# Meeting a Basic, Aromatic Strand Edge on a GH16 Domain

Our target is a GH16 domain-containing protein from a Planctomycetales bacterium. GH16 is a family of enzymes that mostly cut polysaccharides. The site poses a mixed chemical problem: exposed strands that invite backbone pairing, aromatic rings that want apolar company, and scattered arginines and lysines that want acids. A binder has to satisfy all three at once, with 74 residues.

Nothing here is measured: the structures are computed, and each effect comes from comparing how a structure prediction model rates the interfaces.

Target sequence: MSTLKDGGKYLDGCVRTRGKYEHAQGYYVARIQLQEQQAHWSAFWLYNSSVGKVGDDGRDGTEIDIVEKPWLDDRVQQTLHWDGYGKSHKSSGKVVKVPGVMDGFHTFALWWKADEYVFYVDGKETWRTDAGGVCQVPLYIKLSDEIGKWGGDISKAKLPDRFVVDYVRVYDVVEKK

Starting binder sequence: EEDVPIEDVPLLEVDEETDERGAPYRFPFPSGEPALMRPVAFARRIEITTLADGGVRIRIDPRTPLEFEVEISR

Structure prediction before any mutation:
């Protein structure tokens, strides 16, 4: 358990498996209760510094955002980013309407195959894509909550507020032919 | 990759020992063709709390097999 304060400013919290668990492909699922208050940008995502590589599209590194939540409504976002974050940056994503997503626990999942990504909310496919060419290198797991001016006004938030992850699970998937 | 026949790969058993809150555990998977799944990693409960004074508290269930690095920033 870690607690940190920096008087007069709001802090971001992140946990990540960098250097400890990095994995390519598979089925990734987290069961999450999202924050109820504005100005949080919470996420469940896969990342590695390889995303900064330019030149082989996303095959040599892609940030995969299995869920991002910057809004206080029924919307969530599922996104891919590749080729760094500068002028060569590319992305593809979908804003998904999930009735009731602000209430209680929901699951957010990715099936990262060799040739496509398939995204899910609450066990239902939301979209699939091979945008950027599918990442072929290991990524680590991140869970984060960014606080600030994105997604509303934190000064209006009723605090404390929590981003709760009931579990994260990862599977290798063996498809039948 | 190991030479393991698909039909012989054990399916995941759900471990509910540490979650007493009663919410049903759902394992989402695409509709259609069945697939075999091999569990490779998991984390138990993680909480990231924004405190009233602007601080952050991170709690990770200590029985979690995945090893996390904690990062807190401004």
């Amino acid at each position: 358990m870690s607690t940190l304060k920096d008087g007069g400013k709001y802090l971001d919290g992140c946990v990540r498996t960098r250097g400890k668990y990095e994995h390519a492909q598979g089925y990734y699922v987290a069961r999450i209760q999202l924050q109820e208050q504005q100005a949080h940008w919470s996420a469940f995502w896969l990342y590695n510094s390889s995303v900064g590589k330019v030149g082989d599209d996303g095959r040599d590194g892609t940030e995969i955002d299995i869920v991002e939540k910057p809004w206080l409504d029924d919307r969530v976002q599922q996104t891919l980013h590749w080729d760094g974050y500068g002028k060569s940056h590319k992305s593809s994503g979908k804003v998904v309407k999930v009735p009731g997503v602000m209430d209680g626990f929901h699951t957010f999942a990715l099936w990262w195959k060799a040739d496509e990504y398939v995204f899910y909310v609450d066990g239902k496919e939301t979209w699939r894509t091979d945008a950027g060419g599918v990442c072929q290198v290991p990524l680590y797991i991140k869970l984060s909550d960014e606080i600030g001016k994105w997604g509303g006004d934190i000064s209006k938030a009723k605090l404390p507020d929590r981003f709760v992850v009931d579990y994260v699970r990862v599977y290798d998937v063996v498809e039948k032919k | 990759e190991e030479d393991v026949p698909i039909e012989d790969v054990p399916l995941l058993e759900v471990d509910e020992e540490t979650d007493e809150r009663g919410a049903p555990y759902r394992f989402p998977f695409p509709s259609g063709e069945p697939a075999l799944m091999r569990p490779v990693a998991f984390a138990r409960r993680i909480e990231i709390t924004t405190l009233a004074d602007g601080g952050v508290r991170i709690r990770i269930d200590p029985r979690t097999p995945l090893e996390f690095e904690v990062e807190i920033s401004r």

In the starting model, the binder lays strands against the target's. Binder strand 2 (around L36 to A43) pairs with target residues 168 to 174, strand 3 (around I46 to T50) with target residues 161 to 165, and strand 5 (around E69 to S73) with target residues 12 to 16. Between them, binder acids E67, E69 and E71 face the target's K20, R16 and R18. Each variant is compared with the parent, the best design so far.

## T to S at position 50

Our first variant makes the edit T to S at position 50, in binder strand 3. Computed binding hardly changes, and the starting design remains the parent. T50 packs on the target's H40, I147 and L159 and hydrogen-bonds to D145. S50 loses L159 and D145 but hydrogen-bonds to H40 and to the backbone of D161, while the strand pairing with D161 holds. Both side chains are small and carry a hydroxyl, which may be why the exchange balances.

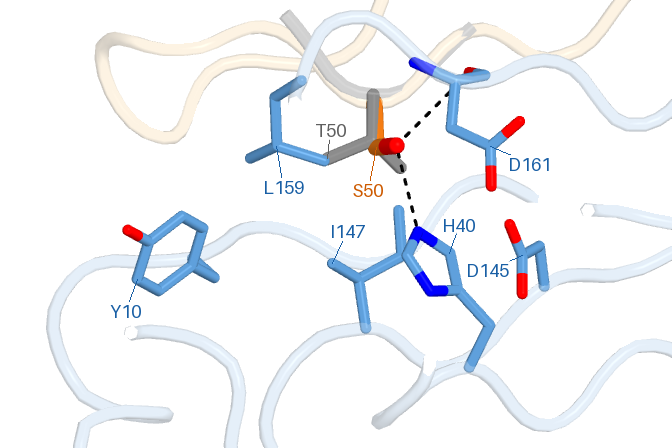
Close-up of T to S at position 50, old side chain gray, new one orange, and target residues Y10, H40, D145, I147, L159 and D161 blue. The close-ups each come from a single predicted structure, whose polar contacts are dashed; a bond that most other predictions lack is treated as absent in the text.

## L to D at 12, D to V at 19, P to E at 34, E to P at 67

Four edits arrive together: L to D at position 12, D to V at 19, P to E at 34 and E to P at 67. The variant comes out ahead in the prediction and becomes the parent. In its loop, L12 packed on the target's Y171; D12 hydrogen-bonds to T107 instead, though the target's D122 is close by. V19, in the helix, now packs on the target's R169. E34 gains strand pairing and a salt bridge with the target's K176, opposite charges that plausibly attract. P67 gives up a salt bridge with the target's K20 but packs on K20 and Y21. We cannot say which edit earns the gain.

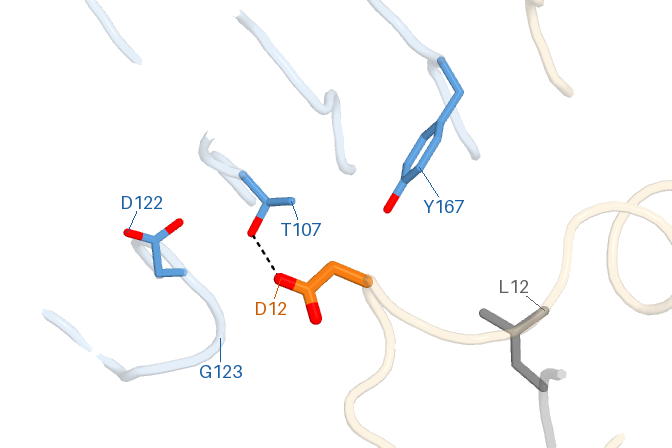
Close-up of L to D at position 12, with the old binder laid onto the new pose and target residues T107, D122, G123 and Y167.

## P to D at 10, D to L at 12, Y to F at 25, P to E at 67

This variant combines P to D at position 10, D to L at 12, Y to F at 25 and P to E at 67. The modelled interaction is about as strong as before, so the parent stays. Position 10 has no steady target contact either way. L12 swaps the hydrogen bond to the target's T107 for packing on T107, D122 and G123. F25, in strand 1, keeps its packing on the target's Y171 without the hydrogen bond, and E67 still packs on K20 but leaves Y21. With four edits at once, small gains and losses may be cancelling.

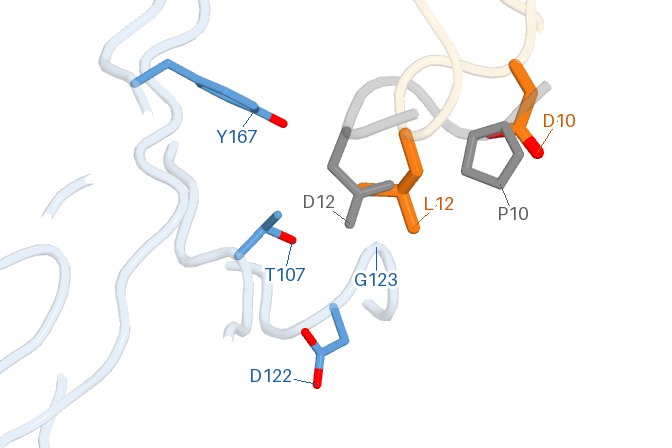
Close-up of D to L at position 12 and P to D at position 10, with target residues T107, D122, G123 and Y167.

## E to T at 16, I to L at 48, F to L at 68, V to I at 70

Next come E to T at position 16, I to L at 48, F to L at 68 and V to I at 70. As a set they are predicted to be tolerated, with no real gain, and the parent is unchanged. L48 keeps its strand pairing with the target's F163 and its packing on G13 and F163. At the loop position 68 the contacts shrink: F68 touches the target's V15, R16, T17, I141 and L143, while L68 keeps only V15. I70 loses packing on the target's S2, and T16, like E16, has only slight contact. Why those losses cost so little, the contacts do not explain.

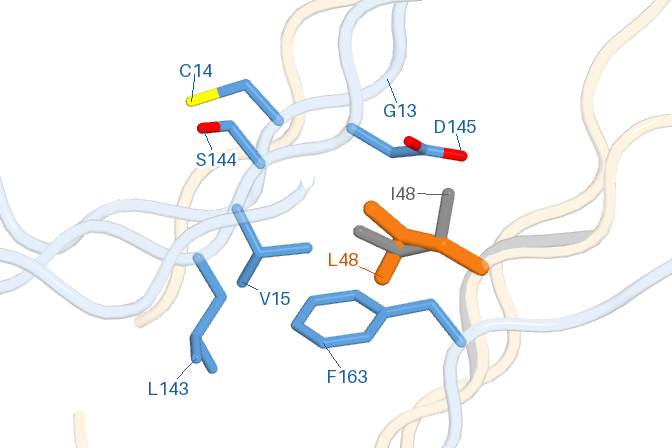
Close-up of I to L at position 48, with target residues G13, C14, V15, L143, S144, D145 and F163.

## A to D at 41, R to V at 57, P to S at 67, E to K at 69

Here the edits are A to D at position 41, R to V at 57, P to S at 67 and E to K at 69. Computed binding goes down, and we keep the parent. E69 sits in strand 5, in salt bridges with the target's R16 and R18. K69 keeps the backbone pairing with R16 but puts positive charge beside positive charge, a likely contributor to the loss. It is not alone, though: D41 no longer packs on the target's V170, and S67 no longer packs on Y21. Position 57 has little contact before or after.

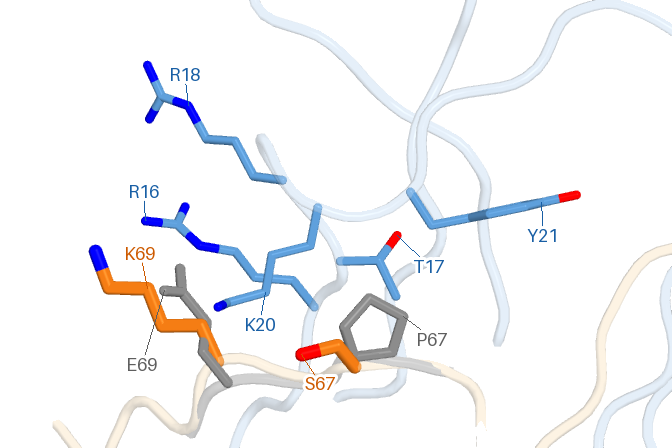
Close-up of E to K at position 69 and P to S at position 67, with target residues R16, T17, R18, K20 and Y21.

## T to N at position 49

A single edit now, T to N at position 49 in strand 3. The prediction barely separates it from the parent, which stays. T49 packs on the target's R162, and so does N49. One uncharged polar side chain replaces another, which probably explains the quiet result.

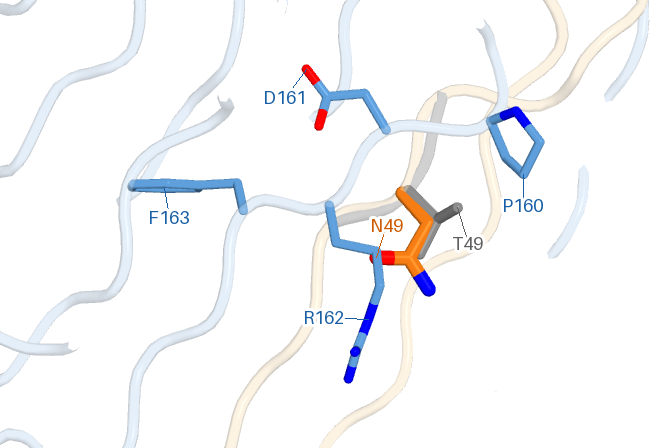
Close-up of T to N at position 49, with target residues P160, D161, R162 and F163.

## E to I at 34, R to E at 45, I to V at 46, E to L at 69

This set is E to I at position 34, R to E at 45, I to V at 46 and E to L at 69. Its modelled interaction is roughly level with the parent's, so nothing is carried forward. That is surprising on paper. I34 loses the strand pairing and salt bridge with the target's K176, and L69 loses its salt bridges with R16 and R18, gaining only packing on K20. E45 leaves a like-charge neighbor, the target's R162, for another, D166. V46 still packs on the target's V15 and adds L143. The contacts do not settle why the sum comes out even.

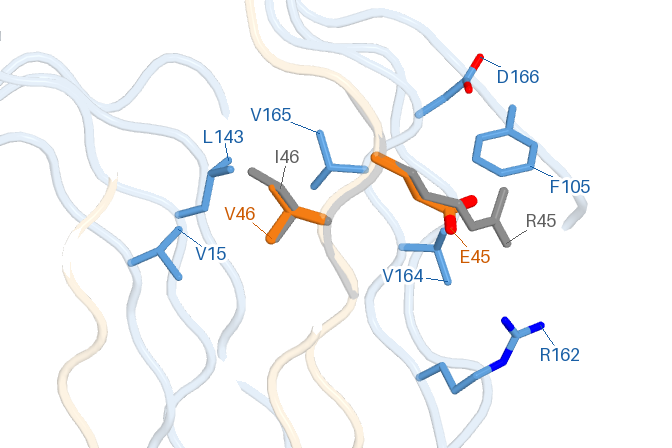
Close-up of I to V at position 46 and R to E at position 45, with target residues V15, F105, L143, R162, V164, V165 and D166.

## A to K at position 43

One edit: A to K at position 43, in the middle of the binding surface on strand 2. It is predicted to be severely damaging, and the parent stands. A43 pairs with the target's V168 through the backbone and packs on it too. K43 keeps the pairing but loses the packing. A long, charged side chain is probably a poor substitute for a small apolar one against a valine.

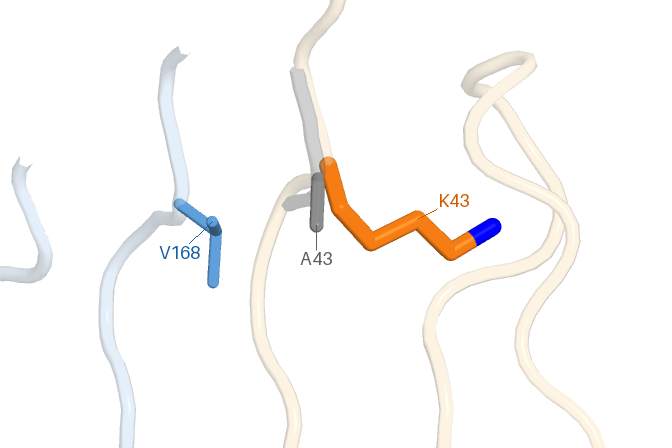
Close-up of A to K at position 43, with target residue V168.

## I to Y at position 46

Now I to Y at position 46, in strand 3. The variant comes out behind in the prediction, so the parent is kept. Yet Y46 touches more of the target than I46 did: V15 as before, plus L143 and V165, with the backbone pairing to V165 intact. The cost shows up next door, where the binder's I58 and I60 both lose their packing on V15. The larger ring may be crowding its neighbors.

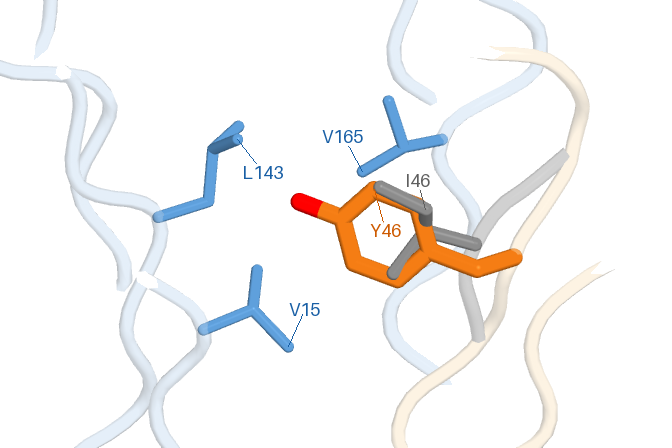
Close-up of I to Y at position 46, with target residues V15, L143 and V165.

## E to R at 33, R to Q at 44, I to F at 60, P to A at 67

The edits are E to R at position 33, R to Q at 44, I to F at 60 and P to A at 67. Computed binding drops a long way, and the parent remains. E33, in strand 2, packs on the target's W111 and forms salt bridges with K113 and R128; R33 has no steady contact at all. Reversing the charge opposite two basic residues is a plausible major cause. Still, A67 also loses Y21, while F60 keeps V15 and Q44 changes little, so the blame cannot be divided cleanly.

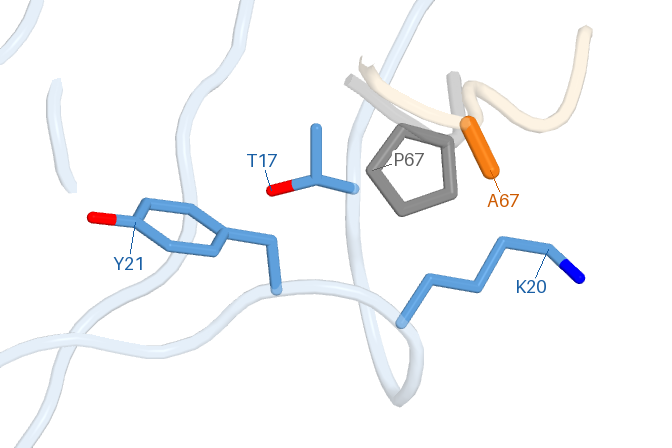
Close-up of P to A at position 67, with target residues T17, K20 and Y21.

## Y to F at position 25

We return to position 25 with Y to F, this time alone. The modelled interaction gets stronger, and this variant becomes the new parent. Y25 both packs on and hydrogen-bonds to the target's Y171; F25 only packs. Losing a hydrogen bond and gaining in the prediction sounds odd, but a less polar ring may simply suit this aromatic contact better. The binder's S31 also picks up a hydrogen bond to the target's R128.

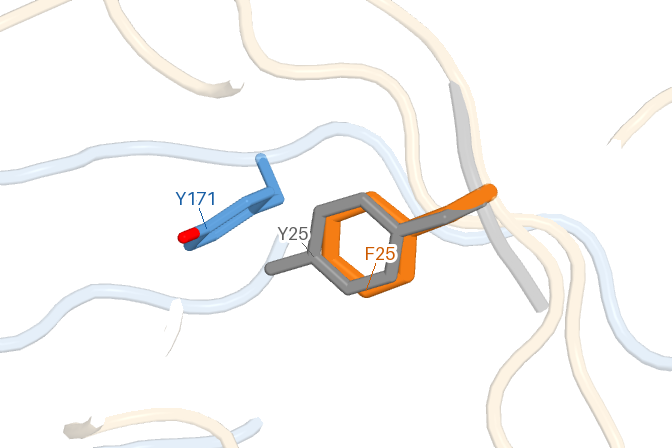
Close-up of Y to F at position 25, with target residue Y171.

## L to D at position 36

On the new parent, L to D at position 36, in strand 2. It is predicted to be damaging, and the parent holds. D36 keeps the backbone pairing with the target's V174 and even adds a salt bridge with K176. The listed contacts therefore do not explain the loss. They do remind us that a new salt bridge is no guarantee of a better score.

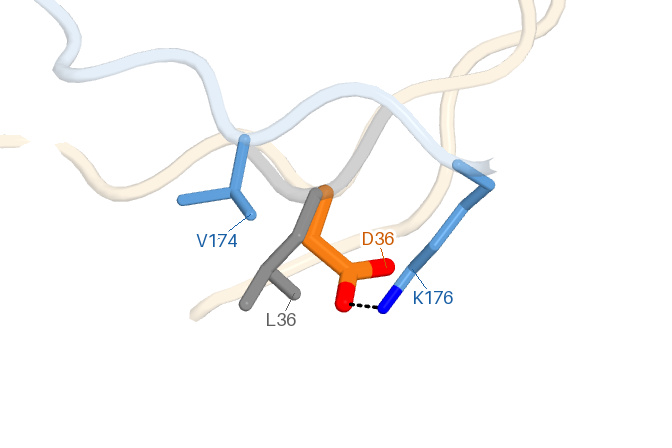
Close-up of L to D at position 36, with target residues V174 and K176.

## V to L at position 19

Next, V to L at position 19, in the short helix. Computed binding goes down, and the parent is unchanged. Both side chains pack on the target's R169 and Y171. What differs is nearby: the binder's D12 loses its hydrogen bond to the target's T107. The extra bulk of leucine may disturb the local fit.

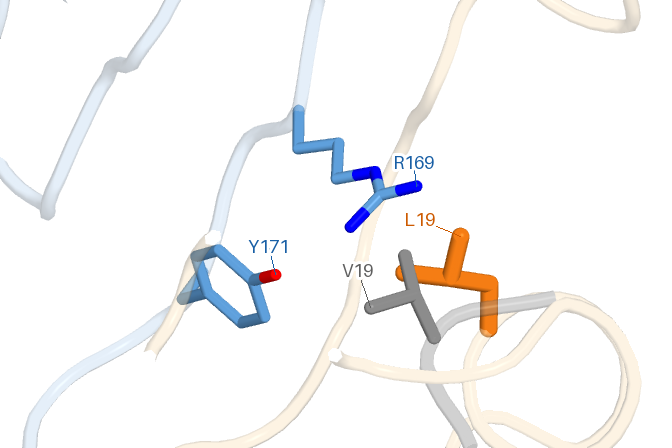
Close-up of V to L at position 19, with target residues R169 and Y171.

## E to A at 16, L to P at 36, M to F at 37, T to V at 50

This variant carries E to A at position 16, L to P at 36, M to F at 37 and T to V at 50. It falls far behind in the prediction, leaving the parent in place. Locally the contacts look healthy: P36 still pairs with the target's V174, F37 adds W111, and V50 adds I147. Elsewhere, the binder's L11 leaves Y27 and D12 loses T107. Proline is often awkward within a strand, so position 36 is a suspect, but no variant isolates it.

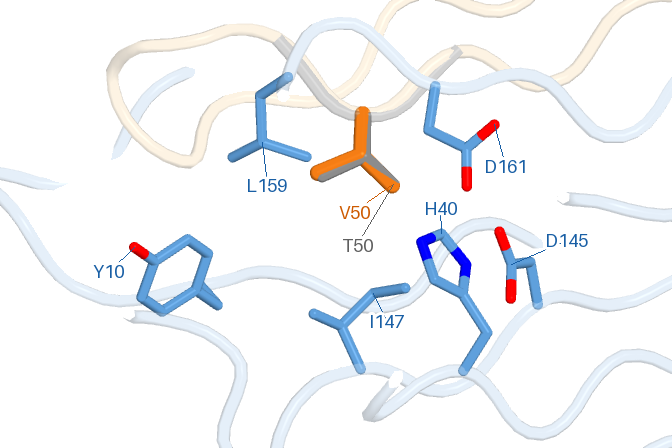
Close-up of T to V at position 50, with target residues Y10, H40, D145, I147, L159 and D161.

## L to Q at 11, F to A at 25, E to N at 33, E to Y at 71

Four more: L to Q at position 11, F to A at 25, E to N at 33 and E to Y at 71. The modelled interaction gets weaker, and we stay with the parent. The binder also settles into a shifted position. Q11 loses the target's Y27, A25 loses Y171, and N33 loses W111 along with the salt bridges to K113 and R128. Y71 keeps its backbone pairing with C14 but not its salt bridge with R16. Removing apolar bulk and negative charge together probably hurts, though the shares are unknown.

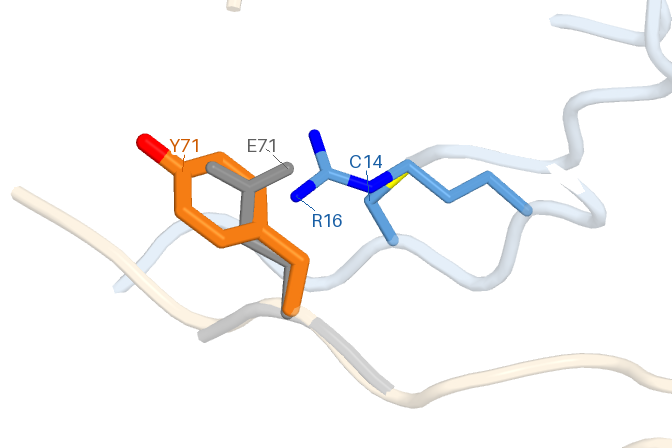
Close-up of E to Y at position 71, with target residues C14 and R16.

## T to S at position 50, on the newer parent

The edit T to S at position 50 comes back, now with F25 in place. Again it makes next to no difference, and the parent stays. S50 gives up packing on the target's H40 and L159, then gains packing on I147 and hydrogen bonds to H40 and to the backbone of D161. As before, two small hydroxyl side chains seem nearly interchangeable here.

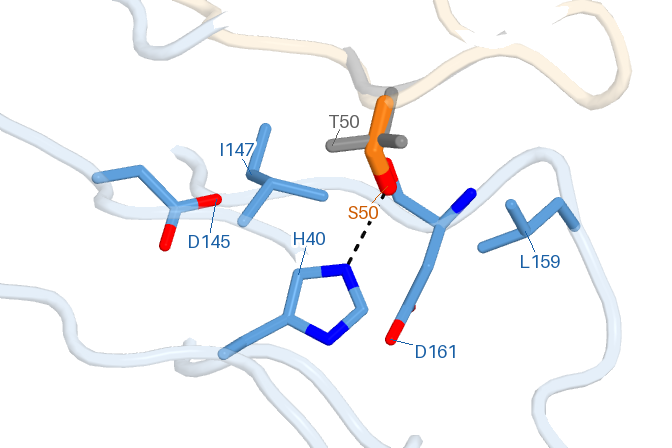
Close-up of T to S at position 50, with target residues H40, D145, I147, L159 and D161.

## E to W at 33, R to L at 38, I to M at 46, L to A at 51

The set is E to W at position 33, R to L at 38, I to M at 46 and L to A at 51. It is predicted to be strongly damaging, and the parent is retained. The binder shifts again. W33 packs on the target's W111, V173, V174 and E175, but the salt bridges with K113 and R128 are gone. L38 pairs with V170 rather than D172, and M46 no longer packs on V15. More apolar surface at position 33 evidently does not rescue the set; lost charge pairing may be part of the reason.

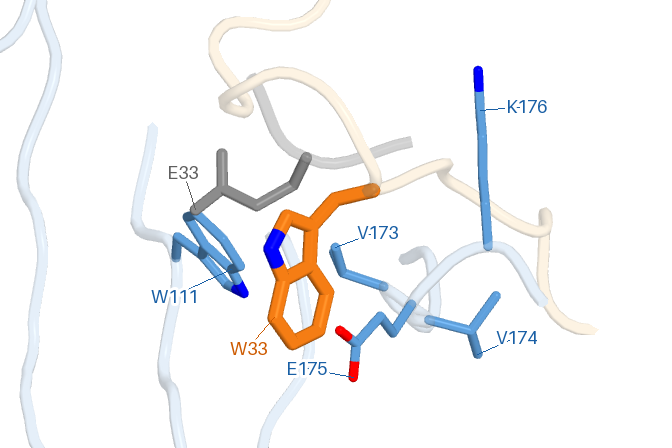
Close-up of E to W at position 33, with the old binder laid onto the new pose and target residues W111, V173, V174, E175 and K176.

## The best design

The overall best is the parent set by Y to F at position 25. It differs from the start by D12, V19, F25, E34 and P67, and its computed binding is far better than the starting design's.

Final binder sequence: EEDVPIEDVPLDEVDEETVERGAPFRFPFPSGEEALMRPVAFARRIEITTLADGGVRIRIDPRTPLPFEVEISR

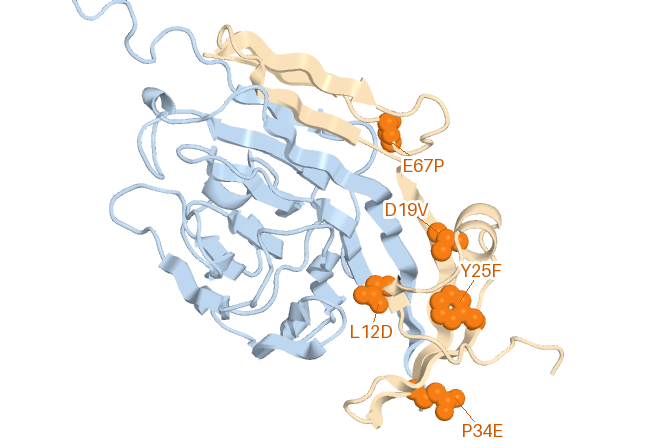
The whole final complex, target pale blue and binder pale orange, with side chains that differ from the start as orange spheres.

## What this target wants from a binder

The predictions favor a binder that extends the target's strands and then fits its side chains to each neighborhood. Against the target's V168, they favor a small apolar residue at position 43; lysine there, tested alone, is very costly. Near V15, isoleucine at 46 does well. Tyrosine alone is worse, while valine passes within a neutral set.

Against Y171, position 25 favors phenylalanine over tyrosine, and position 19 favors valine over leucine. Position 36 prefers leucine to aspartate, despite the salt bridge aspartate gains.

Facing K113 and R128, glutamate at 33 looks valuable: arginine, asparagine and tryptophan all appear in losing sets, though never alone. Near R16 and R18, an acid at 69 makes sense and lysine looks risky, but leucine passed in a neutral set, so the acid is not proven essential. The changes at 12, 34 and 67 came in with a winning set, and their separate worth remains open.

Positions 49 and 50 are forgiving of small polar swaps. What the predictions warn against most clearly is bulk or charge placed where a small apolar side chain already fits.